# Shaping a Minibinder Interface for a Slackia Cytoplasmic Protein

The starting design was a 94-residue minibinder with no reliably predicted position on its target, a cytoplasmic protein from Slackia. All structures and binding outcomes described here were computed rather than measured.

Target sequence: MFSRFLESEHQARKDAVDQMVLDTHSRCIRNREALQHVDRCGCFYCLAIFDPQEIEEWIEDEGGDTALCPRCEIDSVLPESDEYPLTKDFLRRMYDHWF

Starting binder sequence: GGYMKLVLLEIKYIGNTTYVYAEIEFDEREEAKEFFKLARKELRKTPEIMPNAKVFQNEKGKYIVALRLMAINYKISEEMIRELVEETEKELYQ

Predicted starting complex, target first:
């Protein structure tokens, strides 16, 4: 049964997930404007998915403001996007790579 | 009390990517939290750097800011990290 999962197929699948996880990180930075245009966001530290209206604290910067998660206070909040799935499973993969 | 110090610094160069892990130790939680915010703000000025950080309390009751940095096609030196920590320390306590 392990013949279905060749070593090269396992590595390719891991590489593809790693690339999306890498590409998505920038979405948690300077995200105030993006967060105003979506109904859901998620934190890839504590894995909560919540309404962006719950965000109360920001790191203010001249290039744009960055959200702090209202649950854990970490600046790891991803707005909902068509570029990646906003799911607990994806947030866990982000956590595993970045933390 | 009320001082901070860089207690761990590890840098690895793998291919074209720099990986940094650093721990900065604090006596007080609010100092660690403010250092976290200041360091994250400064690190955003270098778009090649993808910073992640967290704050936790260790077994000795000290507060640790853990910085995990990744930079593709960009070398981060030990001197750059020490400068960041020193500049952030100055801003935190002034």
């Amino acid at each position: 049964m392990f013949s279905r999962f060749l070593e090269s197929e396992h590595q390719a699948r891991k590489d593809a997930v790693d690339q999306m996880v890498l590409d998505t990180h920038s979405r948690c930075i300077r995200n105030r404007e993006a967060l105003q245009h979506v109904d859901r966001c998620g934190c890839f530290y504590c894995l909560a998915i919540f309404d962006p209206q719950e965000i109360e604290e920001w790191i203010e910067d001249e290039g744009g403001d960055t959200a702090l998660c209202p649950r854990c206070e970490i600046d790891s909040v991803l707005p909902e996007s068509d570029e990646y799935p906003l799911t607990k499973d994806f947030l866990r993969r982000m956590y595993d790579h970045w933390f | 009390g009320g001082y901070m110090k860089l207690v761990l610094l590890e840098i690895k160069y793998i291919g074209n990517t720099t990986y940094v892990y650093a721990e900065i130790e604090f006596d007080e939680r609010e100092e660690a939290k403010e250092f976290f915010k200041l360091a994250r703000k400064e690190l955003r000025k270098t778009p090649e750097i993808m910073p992640n950080a967290k704050v936790f309390q260790n077994e000795k009751g000290k507060y640790i800011v853990a910085l995990r940095l990744m930079a593709i096609n960009y070398k981060i030196s030990e001197e750059m990290i020490r400068e960041l920590v020193e500049e952030t320390e100055k801003e935190l306590y002034q």

Each variant carried one mutation and was compared with the template, the best design up to that point.

## Helix 1 and strand 3

K37H, in the binder's helix 1, was predicted to bind worse than the template. It exchanged a long, positive side chain for a shorter, mostly neutral ring. Neither design could be placed reliably on the target, so contacts could not explain the difference.

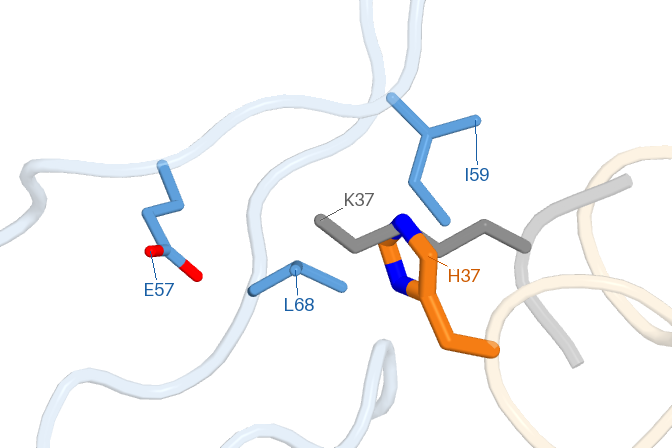
K37H is shown with the old side chain in gray, the new one in orange, and target E57, I59 and L68 in blue. Throughout, dashed lines are the polar contacts of just the one model drawn; the description keeps to bonds found in a majority of the models.

With M50E in strand 3, predicted binding was also weaker. A flexible hydrophobic residue became an acid, which is costly to bury, but with both placements uncertain the cause remained open.

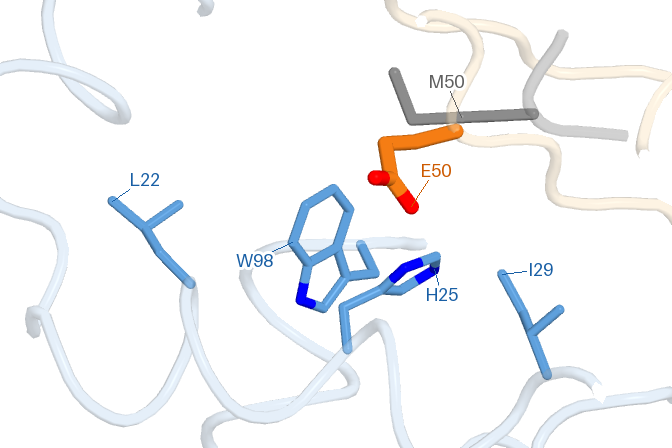
M50E is shown with target L22, H25, I29 and W98.

Computed affinity increased after K54V, further along strand 3. The binder now took a well-defined position, with V54 against target Y45, I74 and F99. Valine favors strands and probably suited this hydrophobic patch better than a charged lysine. This variant became the template.

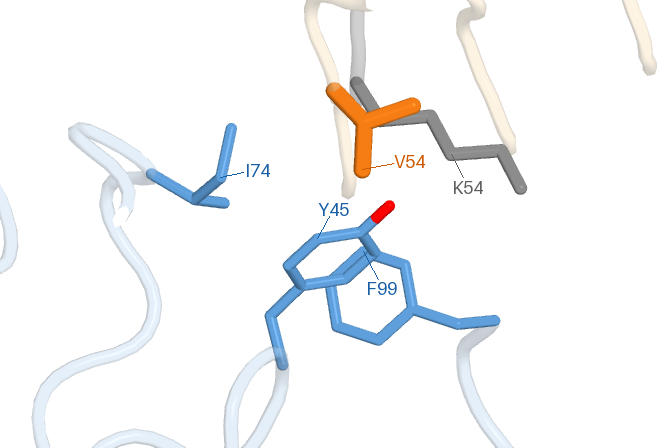
K54V is shown with target Y45, I74 and F99.

K37N, back in helix 1, was predicted to be strongly destabilizing for binding. In the template, K37 formed a salt bridge with target E57 and lay against target I59. Asparagine lacks both the charge and the reach, which may explain why the binder's placement became uncertain again.

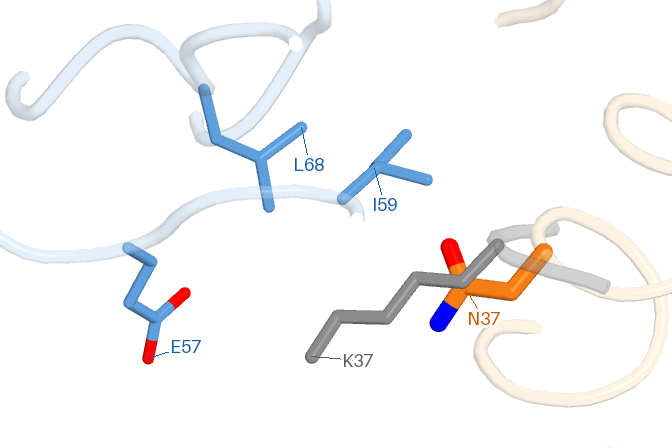
K37N is shown with target E57, I59 and L68.

The modelled grip of the R40Y variant loosened greatly. R40, one helical turn beyond K37, had touched and paired with the acidic target D75, whereas the variant had no dependable binding position. Either the lost charge or a poor fit of the rigid ring could have been responsible.

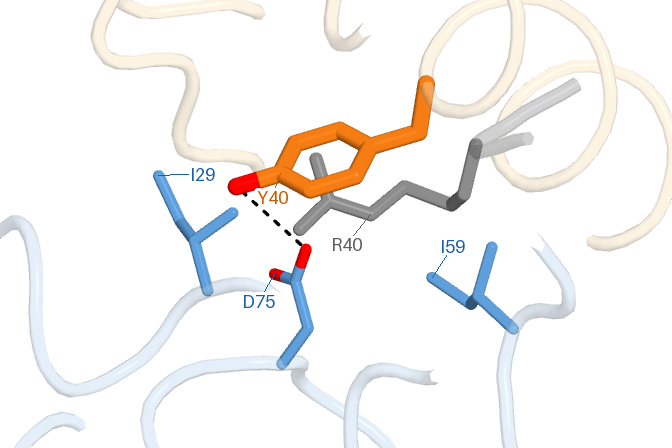
R40Y is shown with target I29, I59 and D75.

K37H, tried again on the template containing V54, was predicted to bind far worse. The defined arrangement, with lysine against target E57 and I59, gave way to an uncertain one. Like asparagine, histidine was probably too short and insufficiently charged to take over.

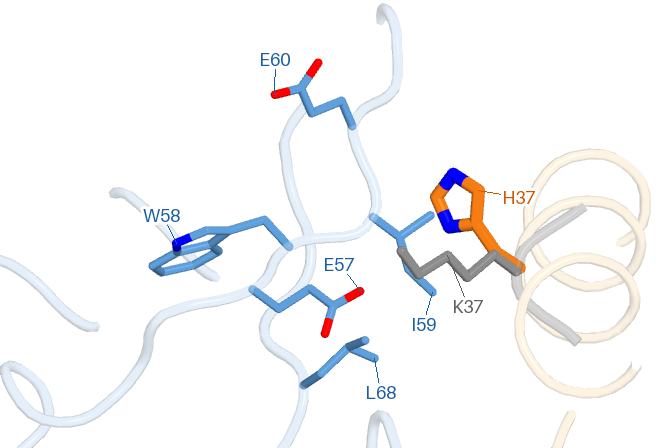
The K37H variant is laid onto the earlier design's pose, with target E57, W58, I59, E60 and L68.

With N52Q in strand 3, predicted binding stayed about the same. Glutamine preserved the hydrogen bond to target H25 and the packing against target W98 and F99, suggesting room for a longer amide. Elsewhere, binder L8 met target R4, while the backbone of binder P51 lost its hydrogen bond to target H25. The template kept N52.

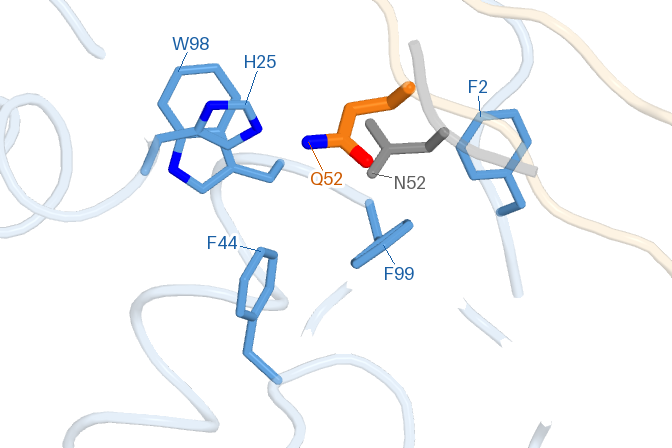
N52Q is shown with target H25, F44, W98 and F99.

Computed affinity fell sharply after F36I in helix 1. The phenylalanine had rested against target D75, but the variant could not be positioned with confidence. A smaller, β-branched side chain may have fitted this template poorly.

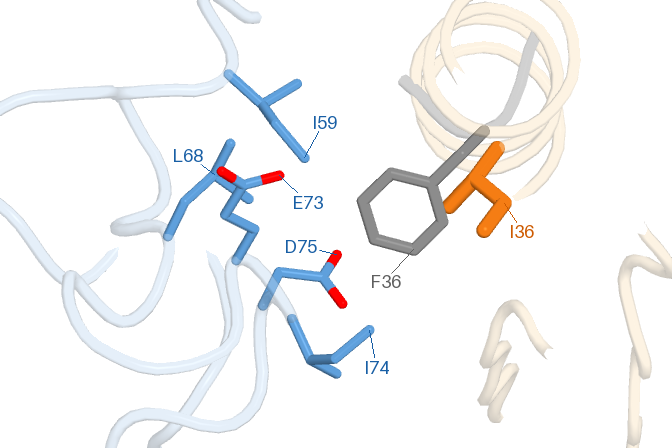
F36I is shown with target I59, L68, E73, I74 and D75.

F36Q was likewise predicted to destabilize binding severely. Replacing the ring beside target D75 with a polar amide again left the placement unresolved. This template, at least, appeared to depend on the phenylalanine.

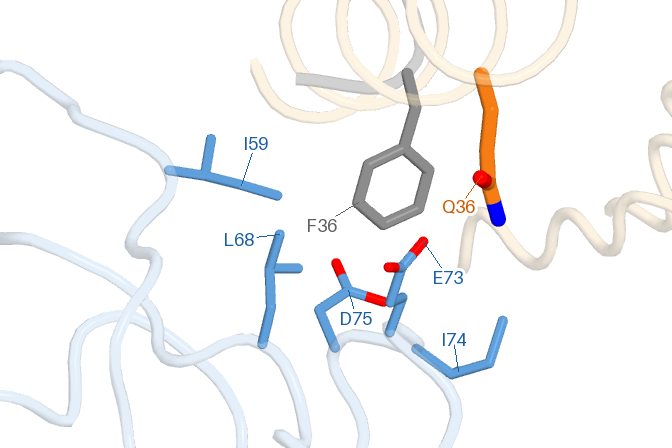
F36Q is shown with target I59, L68, E73, I74 and D75.

## Strand 4 and the face of helix 1

R68H, in strand 4, tightened the modelled grip greatly. Both arginine and histidine touched target F99, but new contacts appeared elsewhere: binder R44 formed a salt bridge with target D61, and binder I72 met target L22. The compact ring may have let the binder settle more favorably. H68 was carried forward.

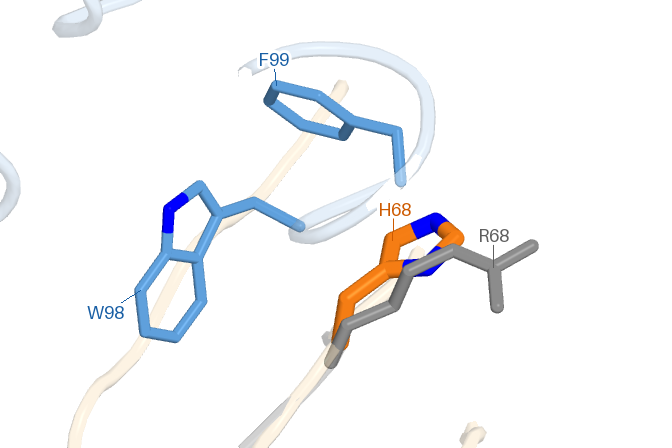
R68H is shown with target W98 and F99.

According to the prediction, R40L in helix 1 bound better than the template. Leucine stayed against target I59 but gave up the contact and salt bridge with target D75. Binder F36 shifted from target D75 to I74, binder R44 lost its bridge to target D61, and the binder's P51 backbone lost its hydrogen bond to target H25. These losses did not explain the gain. Perhaps a modest aliphatic side chain fitted where tyrosine, on an earlier template, had been too bulky. L40 joined the template.

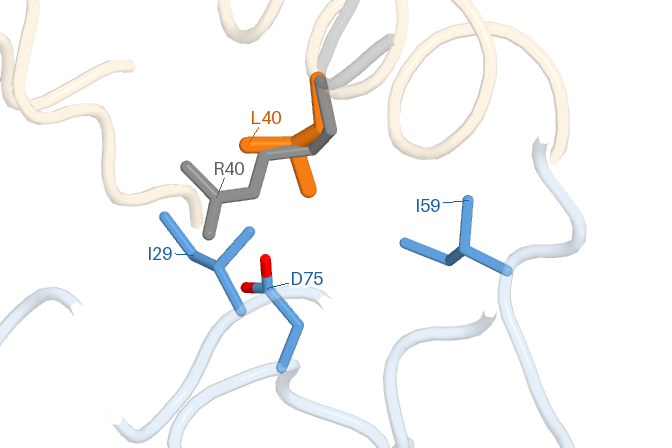
R40L is shown with target I29, I59 and D75.

With R44Y, a turn further along the helix, predicted binding improved. Tyrosine retained the packing against target I29 and T66, lost the hydrogen bond to T66, and replaced the salt bridge to target D75 with a hydrogen bond. Its ring and hydroxyl plausibly suited this partly hydrophobic, partly polar surface. Binder K37 and N52 gained packing against target E57 and F44, respectively, and the binder's P51 backbone bond returned. Binder F36 and K41 drew away from target I74 and I59, respectively. Y44 was retained.

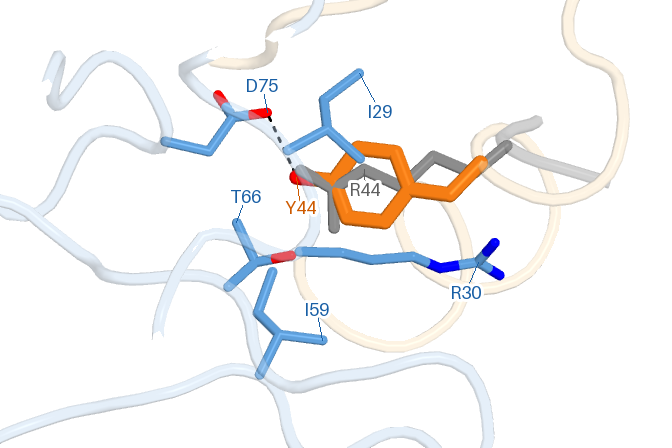
R44Y is shown with target I29, R30, I59, T66 and D75.

Computed affinity decreased after F36W. Tryptophan kept phenylalanine's contact with target L68 and also reached target E73. Binder K41 met target I59 and binder P51 met target I29, while binder K37 lost its packing against target E57. The larger ring may have disturbed the seating of the helix despite the added contacts.

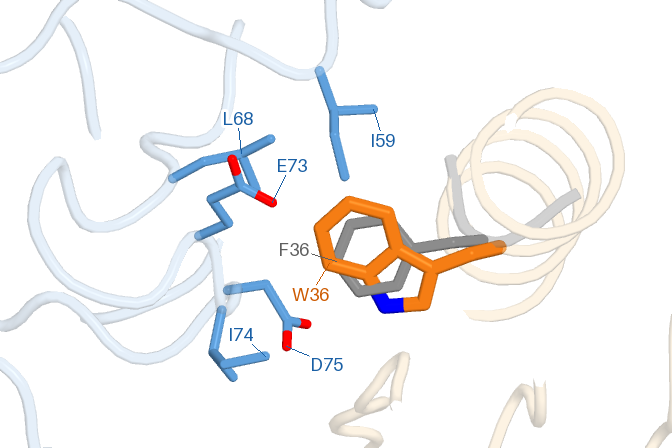
F36W is shown with target I59, L68, E73, I74 and D75.

## The strands and the neighboring helix

V55W, in strand 3, was predicted to be roughly neutral for binding. Valine had only grazed target I74, whereas tryptophan lay against target E73 and hydrogen-bonded to it. The new interaction may only have repaid the cost of displacing water, and V55 stayed.

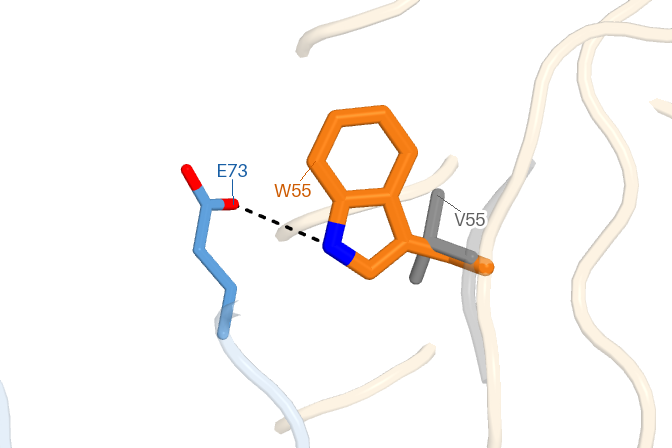
V55W is shown with target E73.

The modelled grip of the N52I variant loosened greatly. In this template, N52 hydrogen-bonded to target H25 and to both the side chain and backbone of target D75. Isoleucine kept the packing against target F44, D75 and F99 and added W98, but could not form those bonds. The backbone of binder A53 also lost its hydrogen bond to target D75, and binder K37 its packing against target E57. Hydrophobic contact apparently could not replace the polar network.

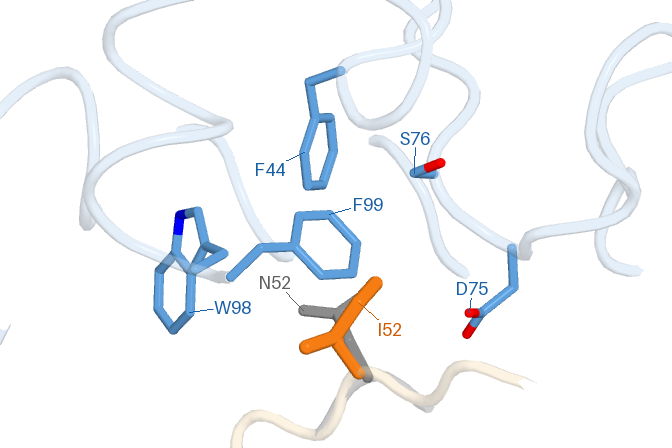
For N52I, the old binder is laid onto the new pose, with target F44, D75, S76, W98 and F99.

H68Y, in strand 4, was predicted to bind much like the template and was not adopted. Either ring rested against target F99, suggesting that the earlier gain came from replacing arginine with a largely uncharged ring, rather than from anything unique to histidine.

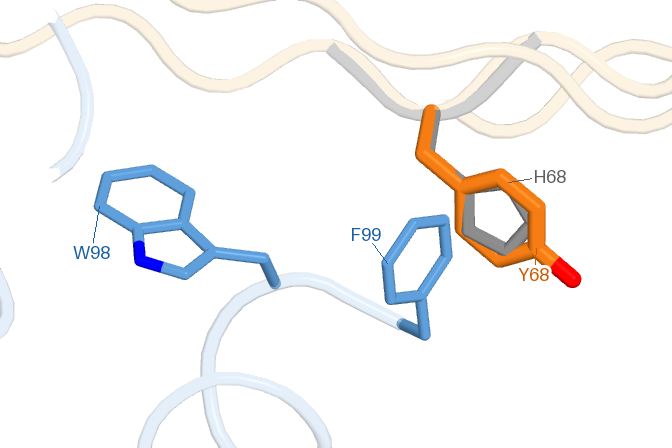
H68Y is shown with target W98 and F99.

With M70F on the same strand, expected binding was little changed. Phenylalanine maintained methionine's contacts with target H97 and W98 but lost target L22. Aromatic packing may have offset that loss, and the template kept M70.

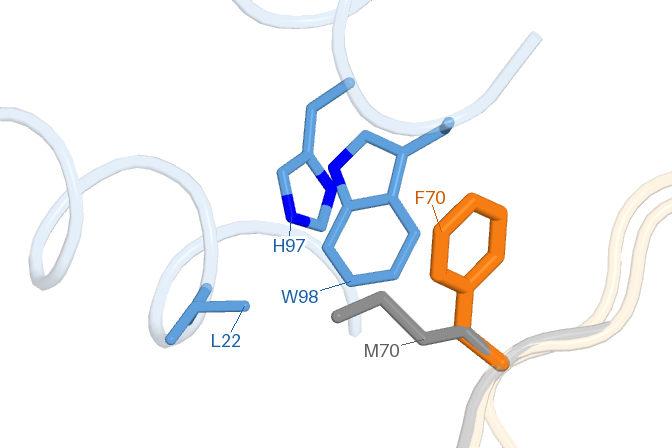
M70F is shown with target L22, H97 and W98.

When F36Q was repeated in helix 1 of the current template, computed affinity was roughly maintained. Glutamine traded contact with target L68 for a hydrogen bond to the backbone of target E73. The same mutation had been very damaging before H68, L40 and Y44 were present, so together they may have reduced the dependence on the ring. The template kept F36.

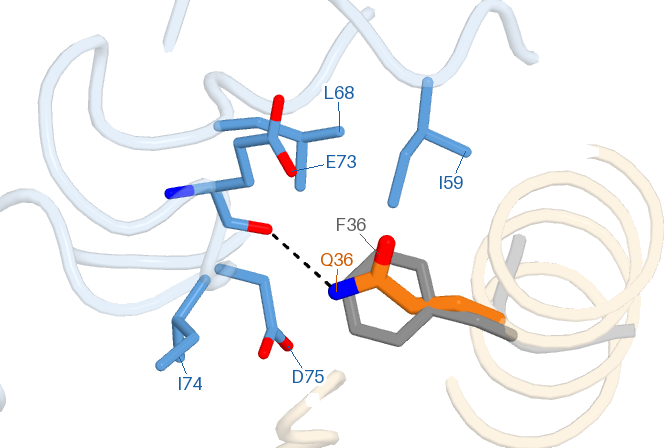
F36Q is shown with target I59, L68, E73, I74 and D75.

## The whole interface

The best design combined K54V, R68H, R40L and R44Y. It was predicted to bind far better than the starting design, with a confidently modelled interface.

Final binder sequence: GGYMKLVLLEIKYIGNTTYVYAEIEFDEREEAKEFFKLALKELYKTPEIMPNAVVFQNEKGKYIVALHLMAINYKISEEMIRELVEETEKELYQ

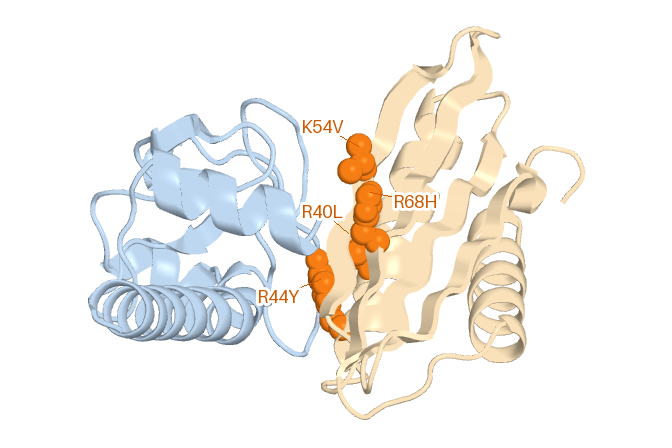
The final complex is shown with the target in pale blue, the binder in pale orange, and side chains that differ from the start as orange spheres.

On the binder's strands, the predictions favored a small hydrophobic residue at 54, against target Y45, I74 and F99, and an amide at 52, where asparagine bonded to target H25 and D75. Binder position 68 accepted histidine or tyrosine beside target F99. Methionine at binder position 50, and methionine or phenylalanine at 70, covered the surface around target W98.

On the binder's helix 1, they favored lysine at 37 to pair with target E57, leucine at 40 against target I59, and tyrosine at 44 to span target I29, T66 and D75. Phenylalanine was the most dependable residue at binder position 36, with glutamine tolerated only in the final template.

The predictions argued against binders with glutamate at 50, lysine at 54, arginine at 68 or a hydrophobic replacement for the amide at 52. In the templates tested, they also disfavored shorter, uncharged residues at 37, tyrosine at 40, and isoleucine or tryptophan at 36.